The target is a DinB-like domain-containing protein from Cytophagales.

Target sequence: MNENLIPKEGEYAPYYGKYIEKIIGQDISKLLLNQIEEVRRYFESKGEESSGTAYGPGKWTAKEVLNHIIDTDRVMTFRAMCFARGEKASFPGFDQDIYVANSDANQVPLMNLLEDFEMSRYALVSMMKTLPQESFTRFGNASGHEVSVRALFHIMAGHTLHHLTILKERY

Starting nanobody, numbered sequentially along the chain: QVQLQESGGGLVQPGGSLRLSCAASGSNLDIDFMGWYRQAPGKQRELVAAIFYDGDTLYADSVKGRFTISRDNAKNTVYLQMNSLKPEDTAVYYCTAFDSVTHNLYWGQGTQVTVSS

Modelled complex:
Amino acid sequence: MNENLIPKEGEYAPYYGKYIEKIIGQDISKLLLNQIEEVRRYFESKGEESSGTAYGPGKWTAKEVLNHIIDTDRVMTFRAMCFARGEKASFPGFDQDIYVANSDANQVPLMNLLEDFEMSRYALVSMMKTLPQESFTRFGNASGHEVSVRALFHIMAGHTLHHLTILKERY
Amino acid sequence: QVQLQESGGGLVQPGGSLRLSCAASGSNLDIDFMGWYRQAPGKQRELVAAIFYDGDTLYADSVKGRFTISRDNAKNTVYLQMNSLKPEDTAVYYCTAFDSVTHNLYWGQGTQVTVSS
Repeated sequence: MNENLIPKEGEYAPYYGKYIEKIIGQDISKLLLNQIEEVRRYFESKGEESSGTAYGPGKWTAKEVLNHIIDTDRVMTFRAMCFARGEKASFPGFDQDIYVANSDANQVPLMNLLEDFEMSRYALVSMMKTLPQESFTRFGNASGHEVSVRALFHIMAGHTLHHLTILKERY
Repeated sequence: QVQLQESGGGLVQPGGSLRLSCAASGSNLDIDFMGWYRQAPGKQRELVAAIFYDGDTLYADSVKGRFTISRDNAKNTVYLQMNSLKPEDTAVYYCTAFDSVTHNLYWGQGTQVTVSS
């Protein structure tokens, strides 16, 4: 267990607290990789056609949820890289509804989305291996909140767990 | 798609009290986190208090024991009872709400709280 990778209270915006609480104390690199298979198993059991449906009016389809997970991973990985490099600029948030609406995710083959998720997760864990140990505790500013590099990796894992729970319970 | 309506701000003497309220409106909301941030002139916006759907609360150290946050989940409304107000509590107070399904973060337009003699 590398305690340098475990964020403390105050290293992330408060609304991420429930995400991090669910996964704190686990080996974050292993968790991020293990989620590749957990996501694949859910979607393989659901299938292409069923993944294009939502559980109610105005809700994303399961494929749109997967696309959102991938988008979020990319944004948070980019932030983690920049903040590890000492970036001091404040980064804006992003509008998830607009991103999903413009993704046309329901027209993308499910296998392509799953591959994109897998490759994205390998890339972010690969990047983690290149980061200097001291950089994991560095802070940056995004969406008006200070966040540490190590907290961003936990947010990504917690975010995926949150959505996977919703997918299993409601979709 | 979600709108936040704040109320309850105003001018109050030191030691006085105010109660802020904020209602989230929209269809099919799943609001997990609601809270209040404040911003004084020339300063960064800071968390004041927050409450999760399950009732867990967070408070800034500067307001612990003086402020109480509560929520009505059926109405998607959050309340901030502010007691023993001090001049340093003077700020614009912003309601915020986080939809845990879409991960959209919403902000109100702000309500002014002024603590002055």

All structures and outcomes here are computer predictions, and none has been confirmed by experiment.

## Candidate 1

How does mutating the nanobody's aspartate 54 to glutamate and leucine 58 to tyrosine change predicted binding?

Result: It erodes binding in the model. Asp54, in CDR2, forms a salt bridge with target Lys18, while Leu58 grazes target Pro14. The mutant cannot be placed reliably, so the cause is unclear.

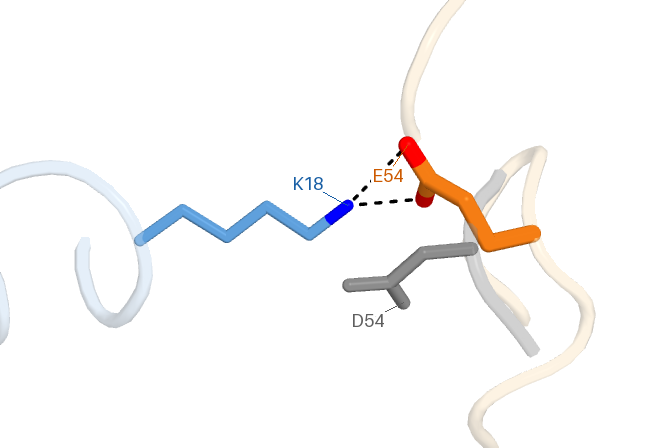
Aspartate 54 to glutamate near target Lys18, with the old side chain gray, the new one orange and the target blue. Dashes in these pictures mark polar contacts in a single prediction; some don't hold up in repeat predictions, and the text doesn't count them.

## Candidate 2

How do serine 100 to aspartate and histidine 103 to threonine, both in CDR3, look for binding?

Result: Promising: predicted binding improves, making this the best design so far. Asp100 keeps a backbone hydrogen bond to target His162 and now also rests against it. Thr103 retains hydrogen bonds to target His68 and His159, though not Tyr19. Either mutation could be responsible.

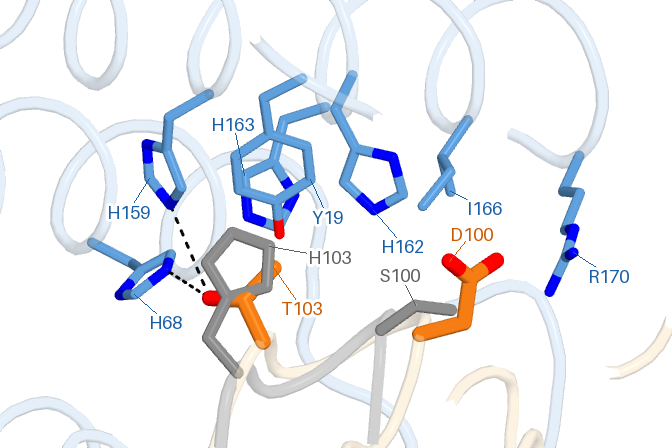
Serine 100 to aspartate and histidine 103 to threonine, with target Tyr19, His68, His159 and His162.

## Candidate 3

With tyrosine 53 to arginine and leucine 105 to glutamate, is predicted binding increased, decreased or unchanged?

Result: Increased, and both mutations carry forward. Glu105, in CDR3, lies against target Tyr15 as leucine did, but adds hydrogen bonds to Tyr15 and His145. Neither residue at 53 makes steady contact, so glutamate is the likelier contributor.

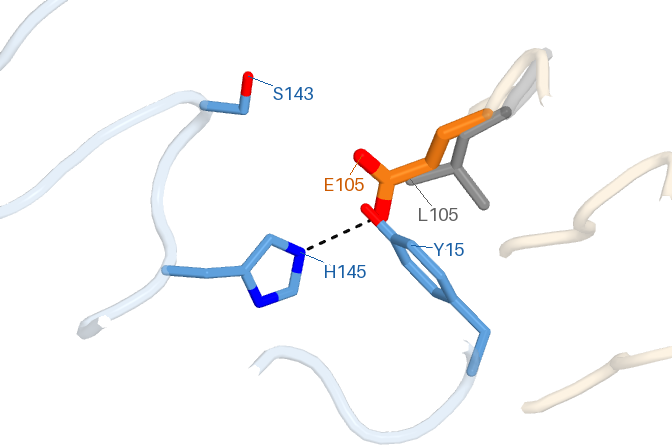
Leucine 105 to glutamate, with target Tyr15 and His145.

## Candidate 4

With aspartate 30 to glutamate and phenylalanine 98 to proline, is the nanobody predicted to bind less well than the best design so far?

Result: Yes, less well. Asp30, in CDR1, pairs with target Lys59 and Arg170, whereas Glu30 holds only Arg170. Pro98, in CDR3, gives up phenylalanine's packing against target Tyr15 and Tyr19, and the nanobody shifts position.

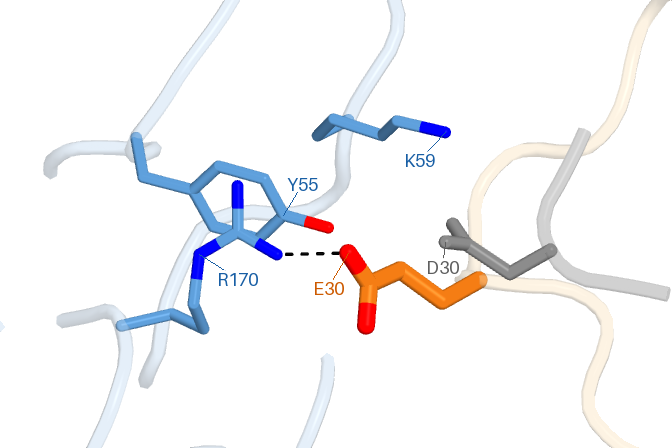
Aspartate 30 to glutamate, with target Lys59 and Arg170.

## Candidate 5

Phenylalanine 98 to asparagine and asparagine 104 to serine: good idea or bad idea?

Result: Bad idea; predicted binding drops. Asn98 touches target Tyr15 but loses Tyr19. Ser104, probably too short, forfeits asparagine's hydrogen bonds to target Asp97 and the Gln96 backbone.

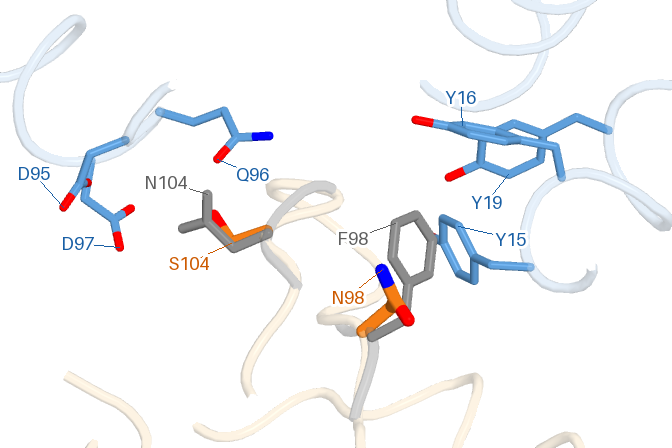
Phenylalanine 98 to asparagine and asparagine 104 to serine, with target Tyr15, Tyr19, Gln96 and Asp97.

## Candidate 6

Before ordering a variant with phenylalanine 52 to tyrosine and aspartate 54 to tyrosine, should we expect better or worse binding?

Result: Much worse, by prediction. Phe52, in CDR2, sits against target Tyr15 and Lys18, and Asp54 pairs with that lysine. Two tyrosines may crowd this spot, but there is no dependable pose to check.

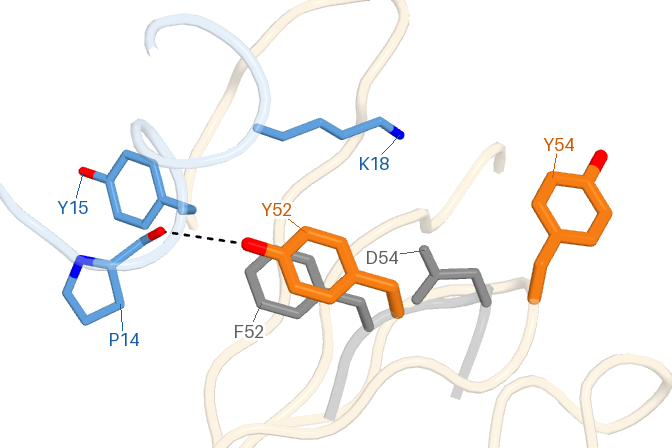
Phenylalanine 52 and aspartate 54 each to tyrosine, with target Pro14, Tyr15 and Lys18.

## Candidate 7

What do phenylalanine 52 to threonine and aspartate 100 to threonine do to binding?

Result: They sharply erode predicted binding, leaving no credible pose. Losing the ring that covers target Tyr15 and Lys18 could be costly, as could disturbing the contact with target His162.

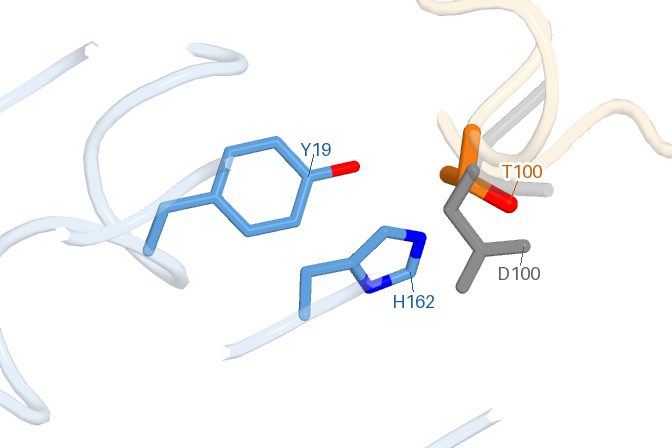
Aspartate 100 to threonine, with target Tyr19 and His162.

## Candidate 8

How does the outlook change with aspartate 30 to tryptophan and phenylalanine 98 to tryptophan?

Result: It is poor; predicted binding deteriorates badly and the placement is uncertain. Tryptophan cannot replace Asp30's salt bridges to target Lys59 and Arg170, and may not fit Phe98's seat on target Tyr15 and Tyr19.

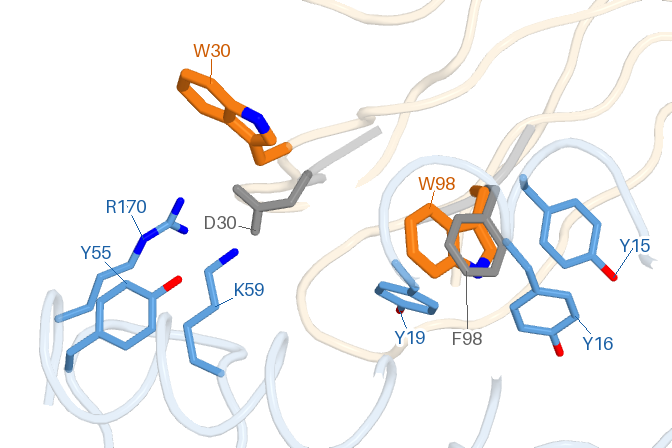
Aspartate 30 and phenylalanine 98 each to tryptophan, with target Tyr15, Tyr19, Lys59 and Arg170.

## Candidate 9

Do asparagine 28 to glutamate and glutamate 105 to phenylalanine increase binding, decrease it or leave it unchanged?

Result: Predicted binding decreases steeply. Asn28, in CDR1, rests on target Gly58, and phenylalanine cannot make Glu105's hydrogen bonds to target Tyr15 and His145. Without a trustworthy pose, the cause stays open.

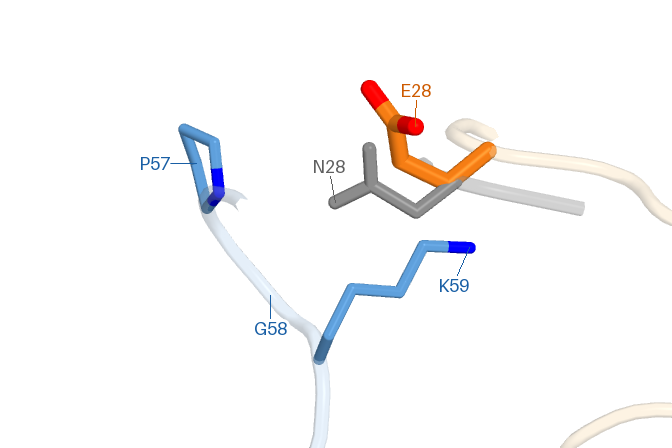
Asparagine 28 to glutamate, with target Pro57, Gly58 and Lys59.

## Candidate 10

Does combining asparagine 28 to phenylalanine with glutamate 105 to proline bind less well than the best design so far?

Result: Yes, far less well in the model. Phe28 trades target Gly58 for Pro57 and Lys59. Pro105 still touches target Tyr15 but loses both hydrogen bonds, again suggesting that glutamate's polar end matters.

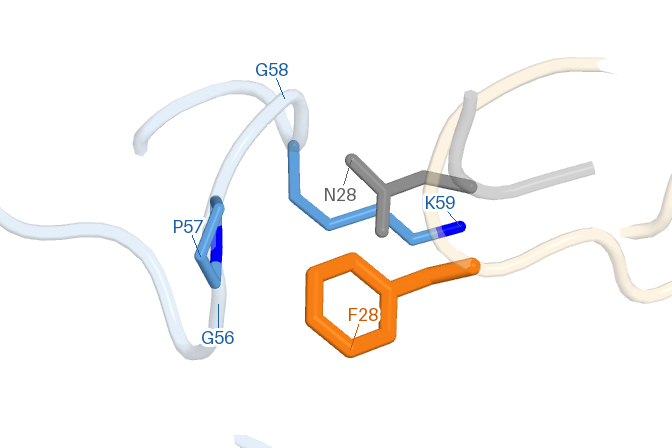
Asparagine 28 to phenylalanine, with target Pro57, Gly58 and Lys59.

## Candidate 11

Are threonine 102 to methionine and threonine 103 to histidine a good idea or a bad one?

Result: A bad one; predicted affinity falls. Met102 leans on target Trp60, as threonine did. His103 packs against target Tyr16, Tyr19, His68 and His159 but lacks threonine's hydrogen bond to His68, and neighboring Asn104 lets go of target Gln96.

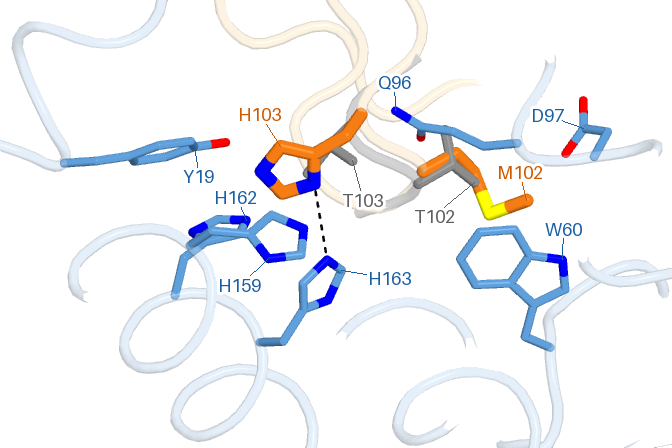
Threonine 102 to methionine and threonine 103 to histidine, with target Tyr19, Trp60, Gln96 and His159.

## Candidate 12

If we order aspartate 54 to asparagine with threonine 103 to aspartate, should it bind better or worse?

Result: Much better, by prediction, so this becomes the best design so far. Where threonine's side chain hydrogen-bonded only to target His68, Asp103 bonds to Tyr19, His68, His159 and His163. A compact carboxylate plausibly suits this cluster of hydrogen-bond donors. Asn54 gives up the salt bridge to target Lys18, which points to Asp103 as the source of the gain without proving it.

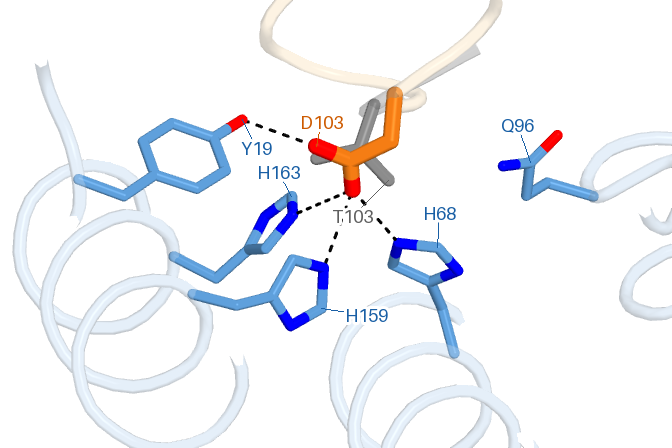
Threonine 103 to aspartate, with target Tyr19, His68, His159 and His163.

## Candidate 13

How is binding affected by phenylalanine 33 to proline and threonine 102 to serine?

Result: Predicted binding erodes severely. Phe33, in CDR1, covers target Pro14 and Tyr15, whereas proline just brushes Tyr15. Glu105 also loses its hydrogen bonds. Ser102 maintains contact with target Trp60, so the missing ring is the stronger suspect.

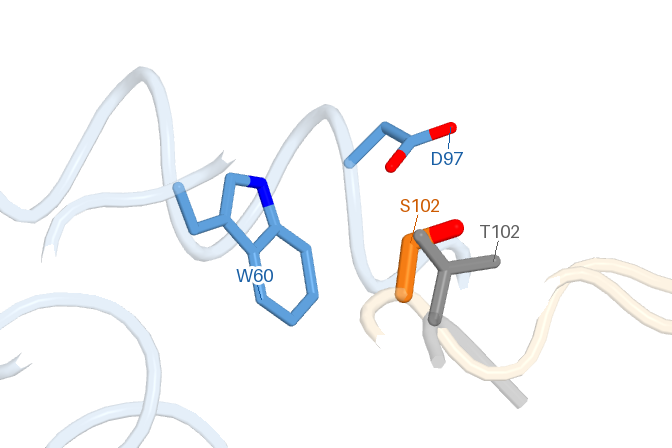
Threonine 102 to serine, with target Trp60 and Asp97.

## Candidate 14

How promising are asparagine 28 to tyrosine and aspartate 100 to phenylalanine?

Result: Not at all; predicted binding deteriorates greatly. Tyr28 swaps target Lys59 for Pro57, and Asp30 loses its bridge to that lysine. Phe100 keeps the hold on target His162 and adds packing on Tyr15, Lys18 and Tyr19, so the contacts explain the drop only partly.

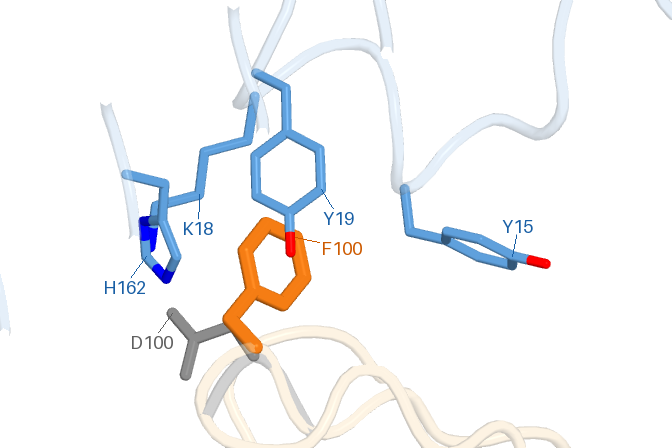
Aspartate 100 to phenylalanine, with target Tyr15, Lys18, Tyr19 and His162.

## Candidate 15

Is binding increased, decreased or unchanged by aspartate 56 to serine and aspartate 103 to threonine?

Result: Greatly decreased, the model predicts. Ser56, in CDR2, loses aspartate's salt bridge to target Lys18, although the nanobody's Asp32 and Asp100 step in. Thr103 keeps hydrogen bonds to target His68 and His159 but not Tyr19 or His163, consistent with aspartate fitting better.

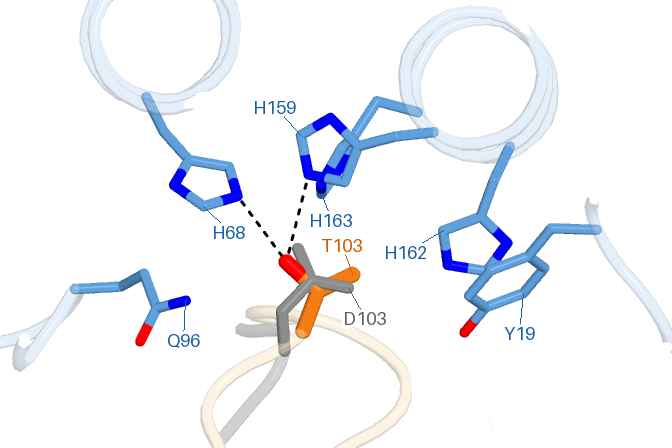
Aspartate 103 to threonine, with target Tyr19, His68, His159 and His163.

## Candidate 16

Do phenylalanine 98 to methionine and threonine 102 to methionine leave the nanobody binding less well?

Result: Yes, predicted binding is far weaker. Met102 stays on target Trp60, but Met98 keeps only target Tyr15, losing Tyr19. A flexible chain may support this patch less well than a flat ring. Asp56 also parts from target Lys18.

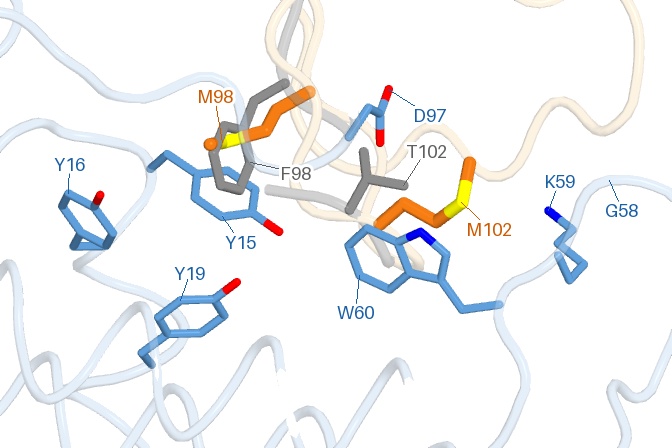
Phenylalanine 98 and threonine 102 each to methionine, with target Tyr15, Tyr19 and Trp60.

## Candidate 17

Asparagine 54 to tryptophan and valine 101 to leucine: good or bad for binding?

Result: Bad; predicted binding drops heavily. Trp54, like asparagine, only skims target Lys18. Leu101 presses on target Lys59 and Trp60, where valine made only light contact. The bulk may displace CDR3, since Asp103 loses its bond to target Tyr19 and Glu105 leaves target Tyr15.

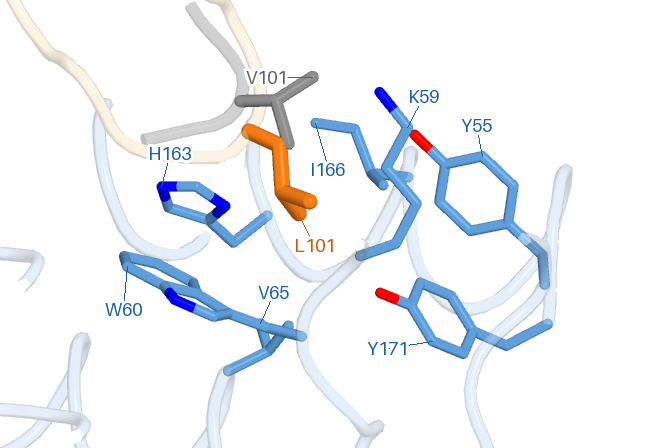
Valine 101 to leucine, with target Lys59, Trp60 and His163.

## What this target wants

The best design overall is candidate 12, predicted to bind far better than the start, with a confidently modelled interface. It carries Arg53, Asn54, Asp100, Asp103 and Glu105.

Final sequence: QVQLQESGGGLVQPGGSLRLSCAASGSNLDIDFMGWYRQAPGKQRELVAAIFRNGDTLYADSVKGRFTISRDNAKNTVYLQMNSLKPEDTAVYYCTAFDDVTDNEYWGQGTQVTVSS

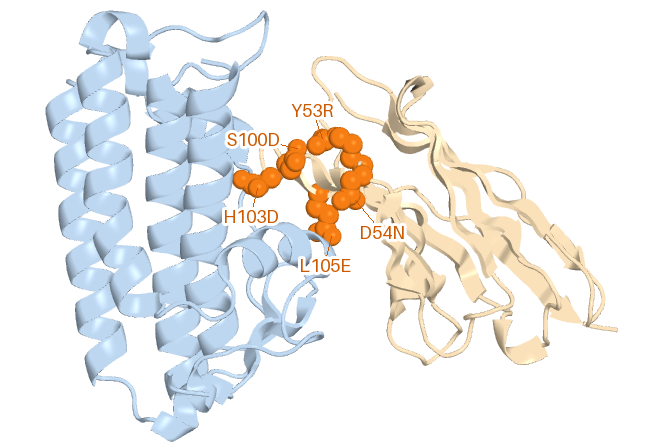
The final complex, with the target pale blue, the nanobody pale orange and the changed side chains as orange spheres.

Mutations came in pairs, so individual preferences are inferences. The predictions favor an acidic CDR3: Asp103 among target Tyr19, His68, His159 and His163, Glu105 at target Tyr15 and His145, and Asp100 against target His162. Between them, Asn104 bonds to target Asp97 and Thr102 rests on target Trp60.

They also favor keeping the nanobody's Phe33, Phe52 and Phe98 around target Tyr15, Asp30 beside target Lys59 and Arg170, and Asp56 beside target Lys18. The charge at nanobody position 54 appears dispensable.

On these predictions, avoid replacing those phenylalanines, removing Glu105's hydrogen bonds, or adding bulk at nanobody positions 28, 30, 54 and 100 to 103. Well-placed hydrogen bonds seem to serve this target better than larger side chains.